# Study guide: a nanobody against Lmo2375

The target is Lmo2375, a protein from Listeria; the sequence shown may be one domain of it. The binder is a nanobody, a single antibody domain of 120 residues. Both chains are numbered straight through from their first residue, so binder positions do not follow an antibody numbering scheme. The structures and the effects on binding described here are all computed: they are plausible estimates from a structure prediction model, and nothing has been measured.

Target sequence: METSHPIKINNQLIYGRDKTWLESLHQNTNQLILTIEIDFEDESKLQKMVFNGLIFYSSTELDTYEKSKWSTSWLTSQSNFEIIEQSDLINERVKIRSDYNIQDFKHYRISTYDYIIDVIAKTYQLKEAHK

The site combines greasy and charged surface. On the target, Leu62, Asp63, Glu66 and Lys67 lie in helical sequence, as do Thr72, Trp74, Leu75 and Thr76. Trp70 sits in a loop between these two groups, and Met1, Glu2 and Arg17 also come from loops.

Starting binder sequence: QVQLVETGGGLVQAGGSLRLSCAASGNISGLNVMGWFRQAPGKQRELVAAITRSGSTDYADSVKGRFTISRDNTKGSVYLQMNSLKPEDTAVYYCAAVQFSRREGPEKYWGRGTQVTVSS

Here is the predicted structure of the unmutated complex.
């Protein structure tokens, strides 16, 4: 069953449309960099989420996401930052490549005020960003 | 706002069947994913079955082949047919739905739950 597992950011669960704002999205070869303003309990901070080993991403405007096909994983969602387990998207994108080990990749889903970002990549890192 | 109301719970002997119904009311546009969770005493709530507006379904391994989820998009209803029931299926069953809307984004709604008790 396709389900979601939360990712904690600075040891907090960030959940709610008005808690995250996508400031920029940049791809550099096989790396995707999201710059996200996050409303933590104590203050808002700008964070970079750097995905490595990138093989797929999509950025979908939330208003048009409502009209697209949905995933059952939304029923288990608890955070704006998630890993999707048993992901159909991983099966579609990774299985085509015989030289890829599917276990090396994860499906990340990042929810922001205006956009839902899906990413298939090997790992990610968090870095604090400055204005 | 969306309200979800479950019916069809009760007491049944092992091997028996029950059909749960969940009716949605209020602003039911945009109920894009619906499903059933269950919670047994002392356990965490678990997702049992889910269905999208397009009719795609998914099931927990423990109920696959025994339970069937379906929905009526016109009525905003979702159903769970439970066959070959086991004492381990004893729980409160909750209907849940995710509504996607422009202004609120994804919102999750829960029913009050209906008790299913399977006697050995």
């Amino acid at each position: 069953m396709e389900t979601s597992h939360p990712i904690k950011i600075n040891n907090q669960l960030i959940y709610g449309r008005d808690k995250t704002w996508l400031e920029s999205l940049h791809q550099n070869t096989n790396q995707l960099i999201l710059t996200i303003e996050i409303d933590f309990e104590d203050e808002s901070k700008l964070q970079k989420m750097v995905f490595n080993g990138l093989i797929f991403y999509s950025s979908t405007e939330l208003d048009t996401y409502e009209k697209s096909k949905w995933s059952t994983s939304w029923l288990t969602s608890q955070s704006n930052f998630e890993i999707i387990e048993q992901s159909d998207l991983i099966n579609e994108r990774v299985k085509i490549r015989s030289d890829y080990n599917i276990q090396d990749f994860k499906h990340y889903r990042i929810s922001t005020y205006d956009y839902i970002i899906d990413v298939i990549a090997k790992t990610y890192q968090l870095k604090e960003a400055h204005k | 706002q969306v309200q979800l109301v479950e019916t069809g719970g009760g007491l049944v002997q092992a091997g028996g069947s029950l059909r749960l119904s969940c009716a949605a009311s209020g602003n039911i546009s945009g109920l894009n994913v619906m499903g059933w969770f269950r919670q047994a005493p002392g356990k965490q709530r678990e997702l049992v079955a889910a269905i999208t507006r397009s009719g795609s379904t998914d099931y927990a391994d423990s109920v696959k082949g025994r339970f069937t989820i379906s929905r009526d998009n016109t009525k905003g209803s979702v159903y769970l047919q439970m066959n070959s029931l086991k004492p381990e299926d004893t729980a409160v069953y909750y209907c849940a739905a995710v509504q996607f809307s422009r202004r609120e984004g994804p919102e999750k709604y829960w029913g009050r739950g209906t008790q299913v008790t399977v006697s050995s």

In the starting model, the binder's Val33, Phe37, Leu47 and Val98 gather around target Leu75. Binder Phe100 and Pro106 rest against Trp74, and Arg102 forms a salt bridge with Asp63. Each design below is compared with the parent sequence, meaning the best design up to that point.

## The designs

Design 1. Q: G35A/P106V changes two binder positions. Gly35, in CDR1, only grazes target Leu75, while Pro106, in CDR3, rests against Leu62 and Trp74. What happens to predicted binding?

A: The design is predicted to impair binding, so the parent sequence stays. Ala35 now sits firmly against Leu75, but Val106 keeps only Trp74 and loses Leu62. Binder Lys108 also gives up one of its hydrogen bonds, the one to the backbone of Leu75. The lost contacts may outweigh the gains, though the pair does not show which mutation matters more.

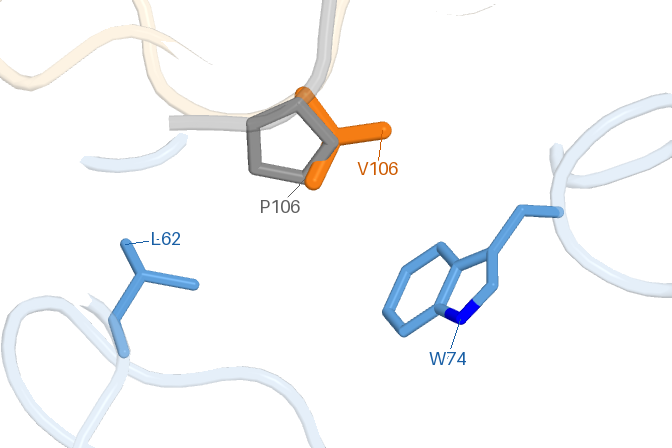
Close-up of P106V, with the old side chain gray, the new one orange, and target residues Leu62 and Trp74 blue. Here and below, any dashes link polar atoms that lie close in one sampled model; a bond that most other predictions lack is treated as absent in the text.

Design 2. Q: V33Y/Y59S works on CDR1 and CDR2. Val33 lies against target Leu75, and Tyr59 makes only slight contact with Met1. Does a large aromatic residue at position 33 help?

A: The predicted effect is negative, and the parent sequence is kept. Tyr33 reaches much more of the target, touching Trp70, Ser71, Trp74 and Leu75 and hydrogen-bonding to the backbone of Lys69. Ser59 still has only a slight contact with Met1. The contact list alone does not explain the loss; one possibility is that a bulky, partly polar ring is costly in a spot that held a small greasy side chain.

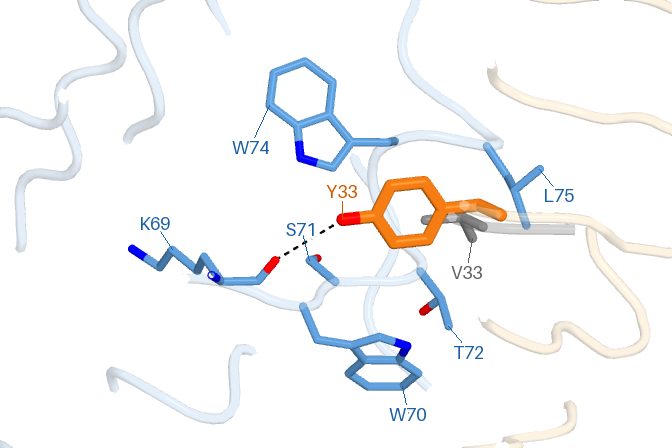
Close-up of V33Y, with target residues Lys69, Trp70, Ser71, Thr72, Trp74 and Leu75.

Design 3. Q: L31I/N32V changes two neighbors in CDR1. Leu31 has no steady contact with the target. Asn32 hydrogen-bonds to the backbone of Glu66 and lies against Trp70. What does trading the polar side chain for a greasy one do?

A: The design is predicted to improve binding, and it becomes the new parent sequence. Val32 loses the hydrogen bond but keeps Trp70, while Ile31 still has no steady contact. Binder Phe100 shifts from Tyr65 toward Leu62. A likely reason is that a greasy side chain suits the face of Trp70 better than a polar one, although the two mutations were not separated.

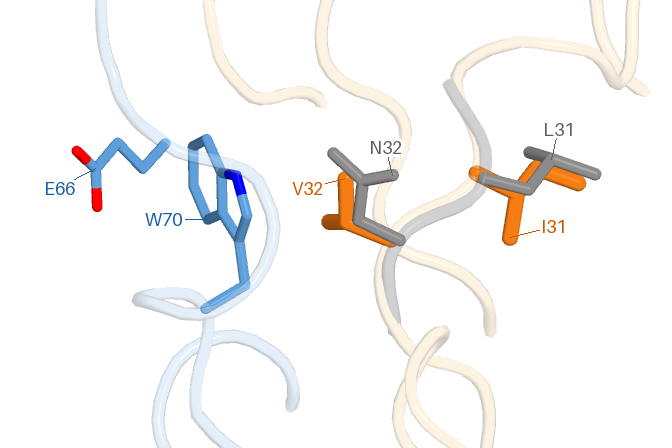
Close-up of N32V and L31I, with target residues Glu66 and Trp70.

Design 4. Q: D58Y/R103P pairs a CDR2 mutation with one in CDR3. In the parent sequence, Asp58 touches target Met1, and the backbone of Arg103 hydrogen-bonds to Arg17. How does the design fare?

A: It is predicted to destabilize the complex by a large margin, so the parent sequence stays. Tyr58 gains Thr3 and Thr72 alongside Met1, and the backbone of Pro103 still bonds to Arg17. Nearby, however, binder Arg102 loses its own backbone bond to Arg17 and is left with its positive charge close to that residue's. This repulsion may be part of the cost, but neither mutation can be blamed alone.

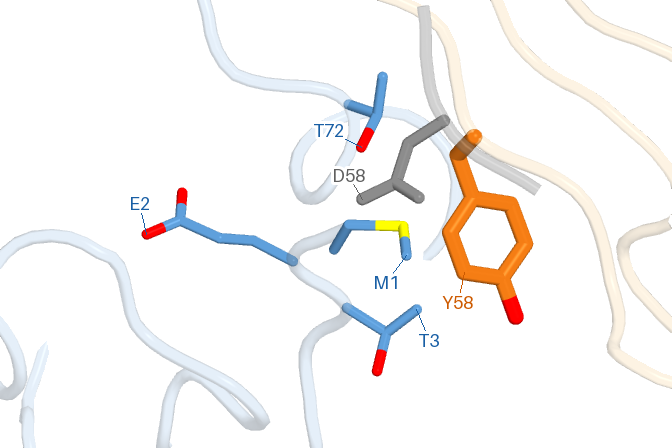
Close-up of D58Y, with target residues Met1, Glu2, Thr3 and Thr72.

Design 5. Q: V32L/V33L lengthens two greasy CDR1 side chains. Val32 lies against target Trp70, and Val33 against Leu75. Does the extra size matter?

A: Hardly: the design is predicted to bind about as well as the parent sequence, which is retained. Leu32 adds a contact with Lys67, and Leu33 spreads over Trp70, Ser71, Trp74 and Leu75. Both positions stay greasy, which may be why so little changes.

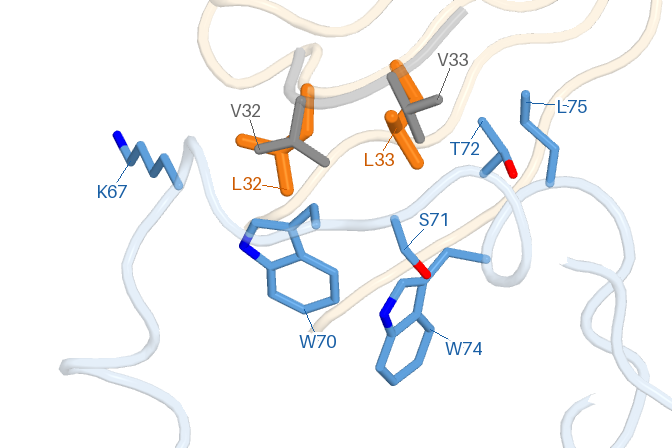
Close-up of V33L and V32L, with target residues Lys67, Trp70, Ser71, Thr72, Trp74 and Leu75.

Design 6. Q: V33Y/K108N alters CDR1 and CDR3. Val33 touches target Leu75. Lys108 also lies against Leu75, and its side chain hydrogen-bonds to the backbone of Leu75 and Ser77. What follows?

A: The design scores far below the parent sequence in silico, and the parent sequence is kept. The model does not settle on a reliable placement for this binder, so the new contacts cannot be described. Asn108 is shorter than lysine and may not reach the same partners, but that is a guess, and Tyr33 may share the blame.

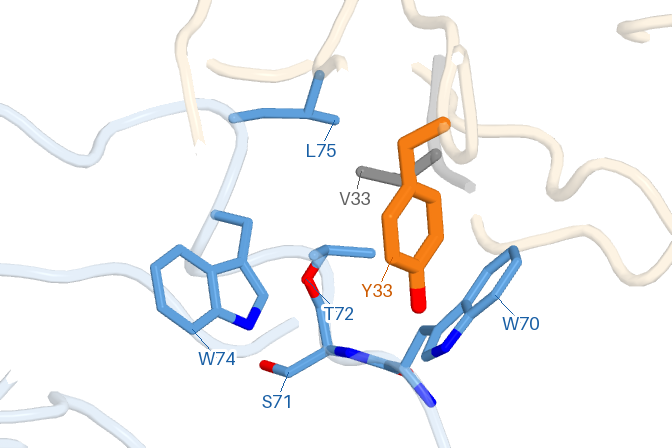
Close-up of V33Y, with target residues Trp70, Ser71, Thr72, Trp74 and Leu75.

Design 7. Q: A50P/R53Y makes two CDR2 mutations. Ala50 touches target Thr72, and Arg53 only grazes Lys67. Is there a gain?

A: The predicted effect is close to neutral, and the parent sequence remains. Pro50 adds Met1 to its contact with Thr72, and Tyr53 settles against Lys67. Binder Val32 also reaches Lys67, and Val33 reaches Trp70. The added contacts bring no clear predicted benefit, and the contacts do not show why.

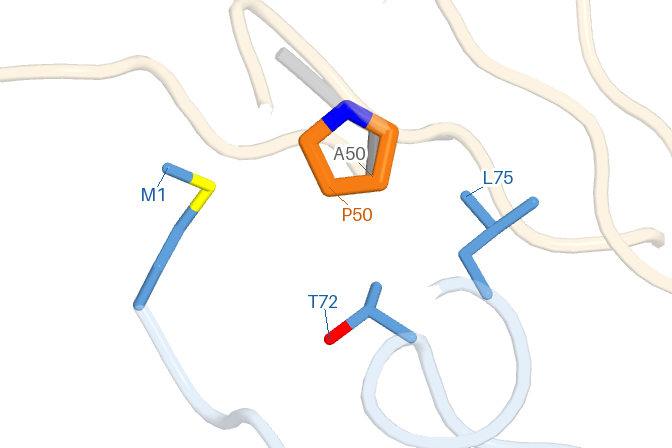
Close-up of A50P, with target residues Met1, Thr72 and Leu75.

Design 8. Q: T52S/F100Y pairs a small CDR2 mutation with one at the center of CDR3. Thr52 grazes target Trp70 and Thr72, while Phe100 rests against Leu62 and Trp70. Does a hydroxyl group on the ring help?

A: The design underperforms the parent sequence in silico and is not carried forward. Tyr100 hydrogen-bonds to Asp63 and touches Leu62, Asp63, Glu66 and Trp74, but no longer lies against Trp70. Ser52 still makes only slight contacts, now with Ser71 and Thr72. The polar hydroxyl may cost more in this greasy spot than its new bond returns.

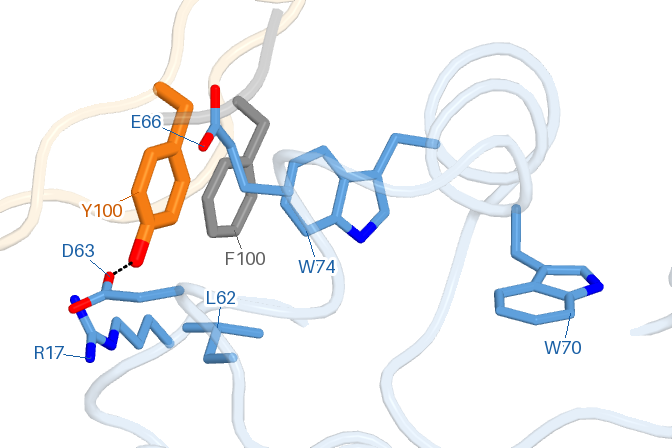
Close-up of F100Y, with target residues Arg17, Leu62, Asp63, Glu66, Trp70 and Trp74.

Design 9. Q: R53W/G105Q puts larger side chains in CDR2 and CDR3. Arg53 grazes target Lys67, and Gly105 grazes Arg17 and Leu62. What is the effect?

A: The design is predicted to be roughly level with the parent sequence, which stays in place. Trp53 lies against Lys67, and Gln105 against Gly16 and Arg17. Around them, the backbone of Arg102 loses its bond to Arg17 and Pro106 loses Trp74, while the backbones of Arg103 and Glu104 gain bonds to Asp63 and Arg17. These gains and losses may roughly cancel.

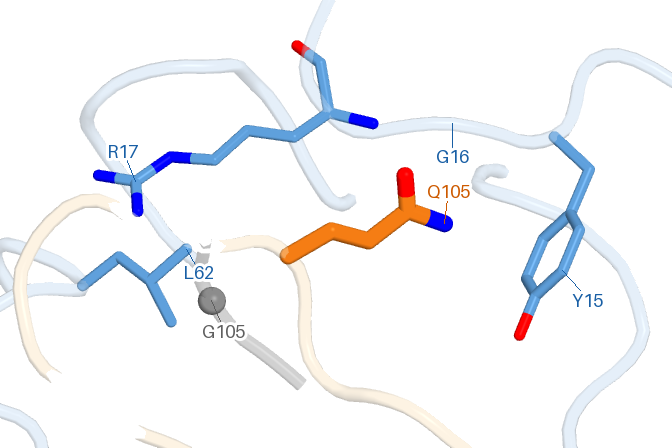
Close-up of G105Q, with target residues Tyr15, Gly16, Arg17 and Leu62.

Design 10. Q: F100E/G105I changes CDR3 twice. Phe100 rests against target Leu62 and Trp70, and Gly105 makes slight contact with Arg17 and Leu62. Can a negative charge replace the aromatic ring?

A: The design is predicted to impair binding, and the parent sequence is kept. Glu100 forms a salt bridge with Arg17 but also sits near the like-charged Glu66. Ile105 touches Tyr15. Binder Ser54 and Ser56 gain hydrogen bonds to the backbone of Lys67, yet Pro106 loses Trp74 and Lys108 loses its bond to the backbone of Leu75. The loss of greasy contact at position 100, together with repulsion from Glu66, is a plausible cause.

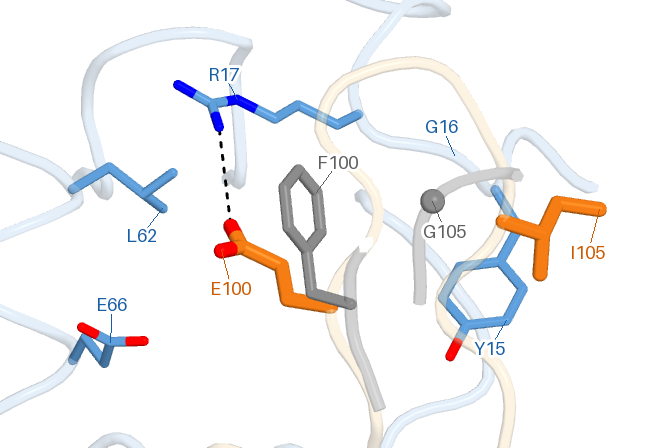
Close-up of F100E and G105I, with the old binder laid onto the new pose and target residues Tyr15, Gly16, Arg17, Leu62 and Glu66.

Design 11. Q: A97M/K108L changes both ends of CDR3. Ala97 only grazes target Leu75. Lys108 lies against Leu75 and hydrogen-bonds to the backbone of Leu75 and Ser77. What if those bonds are given up?

A: The design outperforms the parent sequence in silico and replaces it. Leu108 loses both hydrogen bonds but keeps its contact with Leu75, and Met97 still makes only a slight contact there. A greasy side chain probably suits Leu75 better than a charged one, though Met97 may contribute too.

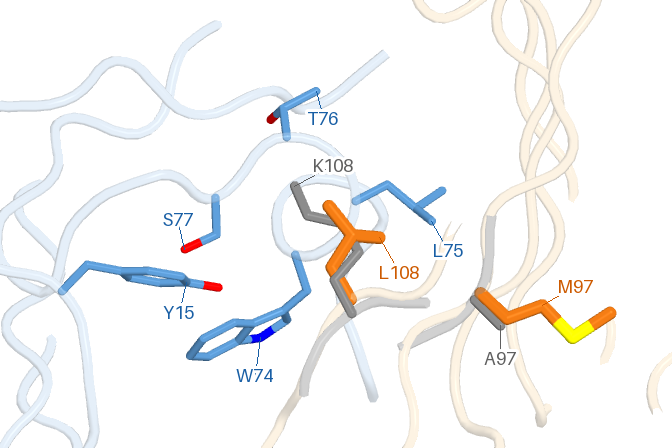
Close-up of K108L and A97M, with target residues Tyr15, Trp74, Leu75, Thr76 and Ser77.

Design 12. Q: D58N/F100Y removes a charge in CDR2 and adds a hydroxyl in CDR3. Asp58 touches target Met1, and Phe100 now rests against Leu62, Glu66 and Trp70. Where does this lead?

A: The predicted effect is negative, so the parent sequence holds. Asn58 adds Thr72 to Met1. Tyr100 keeps Leu62 and Trp70 and bonds to Asp63, but loses Glu66, and the backbone bond from Arg103 to Arg17 disappears. As before, the price of placing a polar hydroxyl here may exceed the value of its bond.

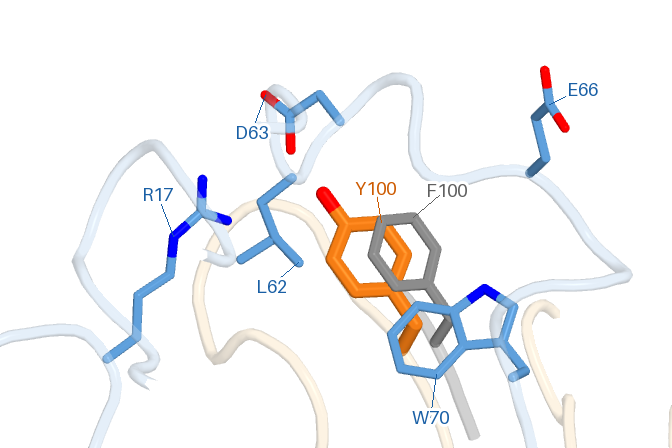
Close-up of F100Y, with target residues Arg17, Leu62, Asp63, Glu66 and Trp70.

Design 13. Q: G35M/D58M introduces two methionines. Gly35 grazes target Leu75, and Asp58 touches Met1. Do the longer, greasier side chains help?

A: The design is predicted to destabilize the complex strongly, and the parent sequence stays. No trustworthy arrangement emerges from the model, so there are no new contacts to interpret. A large side chain in place of glycine may not fit, but the pair leaves this open.

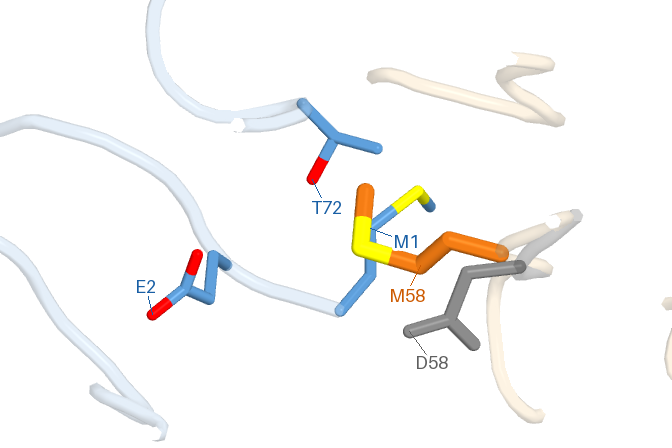
Close-up of D58M, with the variant laid onto the earlier design's pose and target residues Met1, Glu2 and Thr72.

Design 14. Q: V32A/R53Y trims CDR1 and adds a ring in CDR2. Val32 lies against target Trp70, and the Arg53 side chain hydrogen-bonds to the backbone of Glu66. What changes?

A: The design scores far below the parent sequence in the predictions and is dropped. Ala32 still touches Trp70, and Tyr53 contacts Lys67 and Trp70 and hydrogen-bonds to Lys67. The bond to Glu66 is gone, however, and binder Leu47 loses Leu75. The smaller alanine may offer Trp70 too little greasy surface, although the change at position 53 could also contribute.

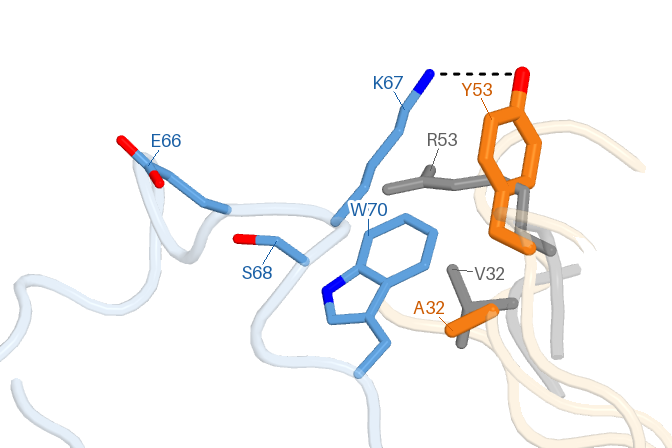
Close-up of R53Y and V32A, with target residues Glu66, Lys67, Ser68 and Trp70.

Design 15. Q: G35R/P106S brings a charge into CDR1 and a small polar residue into CDR3. Gly35 grazes target Leu75, and Pro106 rests against Trp70 and Trp74. How does it compare?

A: It is predicted to impair binding severely, and the parent sequence is retained. Again the model gives no dependable placement, so the new contacts are unknown. A bulky charge near greasy Leu75 is a reasonable suspect, as is the loss of proline's greasy surface beside the two tryptophans.

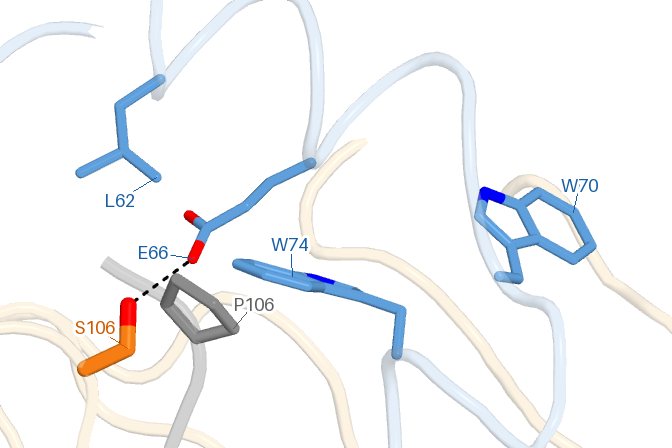
Close-up of P106S, with target residues Leu62, Glu66, Trp70 and Trp74.

Design 16. Q: F100Y/R103S makes two CDR3 mutations. Phe100 touches target Leu62, Glu66 and Trp70, and the backbone of Arg103 hydrogen-bonds to Arg17. What is the result?

A: The design is predicted to bind less well than the parent sequence, which remains. Tyr100 bonds to Asp63 and keeps Leu62 and Trp70, but not Glu66. Ser103 merely grazes Arg17, without the backbone bond, and Arg53 exchanges its bond to Glu66 for contact with Lys67. The lost hydrogen bonds may add to the cost of the hydroxyl.

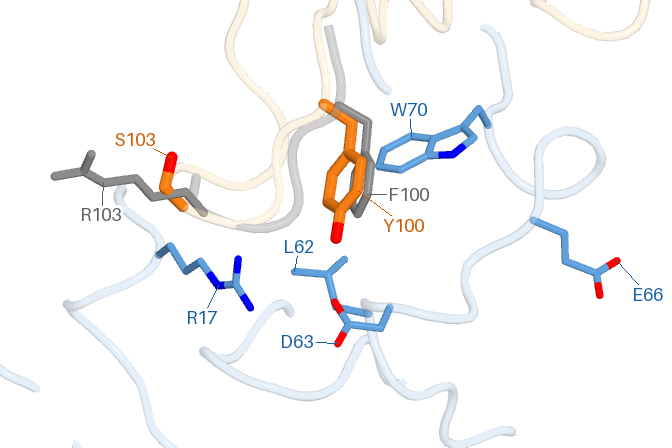
Close-up of F100Y and R103S, with target residues Arg17, Leu62, Asp63, Glu66 and Trp70.

Design 17. Q: F100L/G105L puts two leucines into CDR3. Phe100 touches target Leu62, Glu66 and Trp70, and Gly105 grazes Arg17 and Leu62. Is a greasy side chain without a ring enough at position 100?

A: The computed effect is strongly negative, and the parent sequence is unchanged. Leu100 keeps Glu66 and Trp70 but loses Leu62. Leu105 touches Gly16, Arg17, Leu62 and Ser111, while binder Leu47 loses Thr76. Leucine lacks the flat aromatic surface that phenylalanine offers Trp70, which may matter here, but Leu105 could also be at fault.

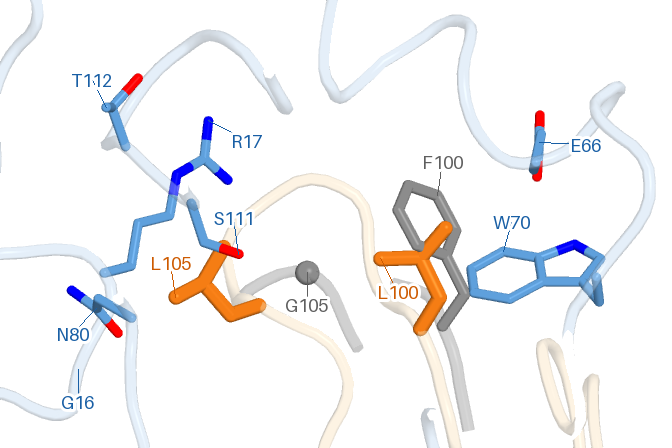
Close-up of F100L and G105L, with target residues Gly16, Arg17, Glu66, Trp70, Asn80, Ser111 and Thr112.

## The overall best

The best design overall is number 11, which carries L31I/N32V and A97M/K108L together. It is predicted to bind far better than the starting binder, and its modelled interface is confident.

Final binder sequence: QVQLVETGGGLVQAGGSLRLSCAASGNISGIVVMGWFRQAPGKQRELVAAITRSGSTDYADSVKGRFTISRDNTKGSVYLQMNSLKPEDTAVYYCAMVQFSRREGPELYWGRGTQVTVSS

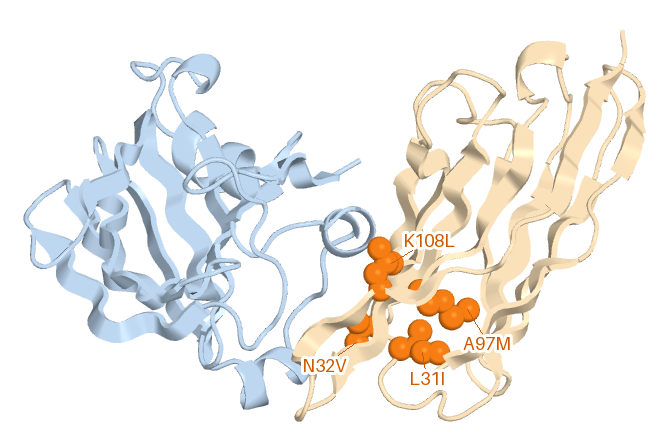
The whole final complex, with the target pale blue, the binder pale orange, and the side chains that differ from the start shown as orange spheres.

## What this target wants from a binder

The predictions favor a greasy core around target Trp70, Trp74 and Leu75. Binder position 100 is best left as phenylalanine: every design that replaces it, with tyrosine, glutamate or leucine, scores lower, though always alongside a second mutation. A new hydrogen bond or salt bridge there does not rescue the prediction.

Position 32 favors a medium-sized greasy residue facing Trp70. Valine arrives in an improved pair and leucine is tolerated, whereas alanine appears in a much weaker one. Position 33 accepts valine or leucine, while both designs with tyrosine do worse. At position 108, leucine against Leu75 looks better than lysine, and asparagine appears only in a failing pair. Proline at 106 is worth keeping, since valine and serine both come with losses, but each was tested alongside a change at Gly35. That glycine is also best left alone, for the same uncertain reason.

At the edge, the backbones of Arg102 and Arg103 bond to target Arg17, and mutations at 103 appear only in weaker designs. Asp58, beside Met1, has no successful replacement, but none was tested alone. Position 53 is more forgiving: tyrosine and tryptophan can each be neutral there, although tyrosine also appears in one much weaker pair.

The broader lesson is that more contacts do not guarantee a better prediction. Both improvements give up side-chain hydrogen bonds while keeping greasy contact, so the predictions favor matching the character of the surface over counting bonds.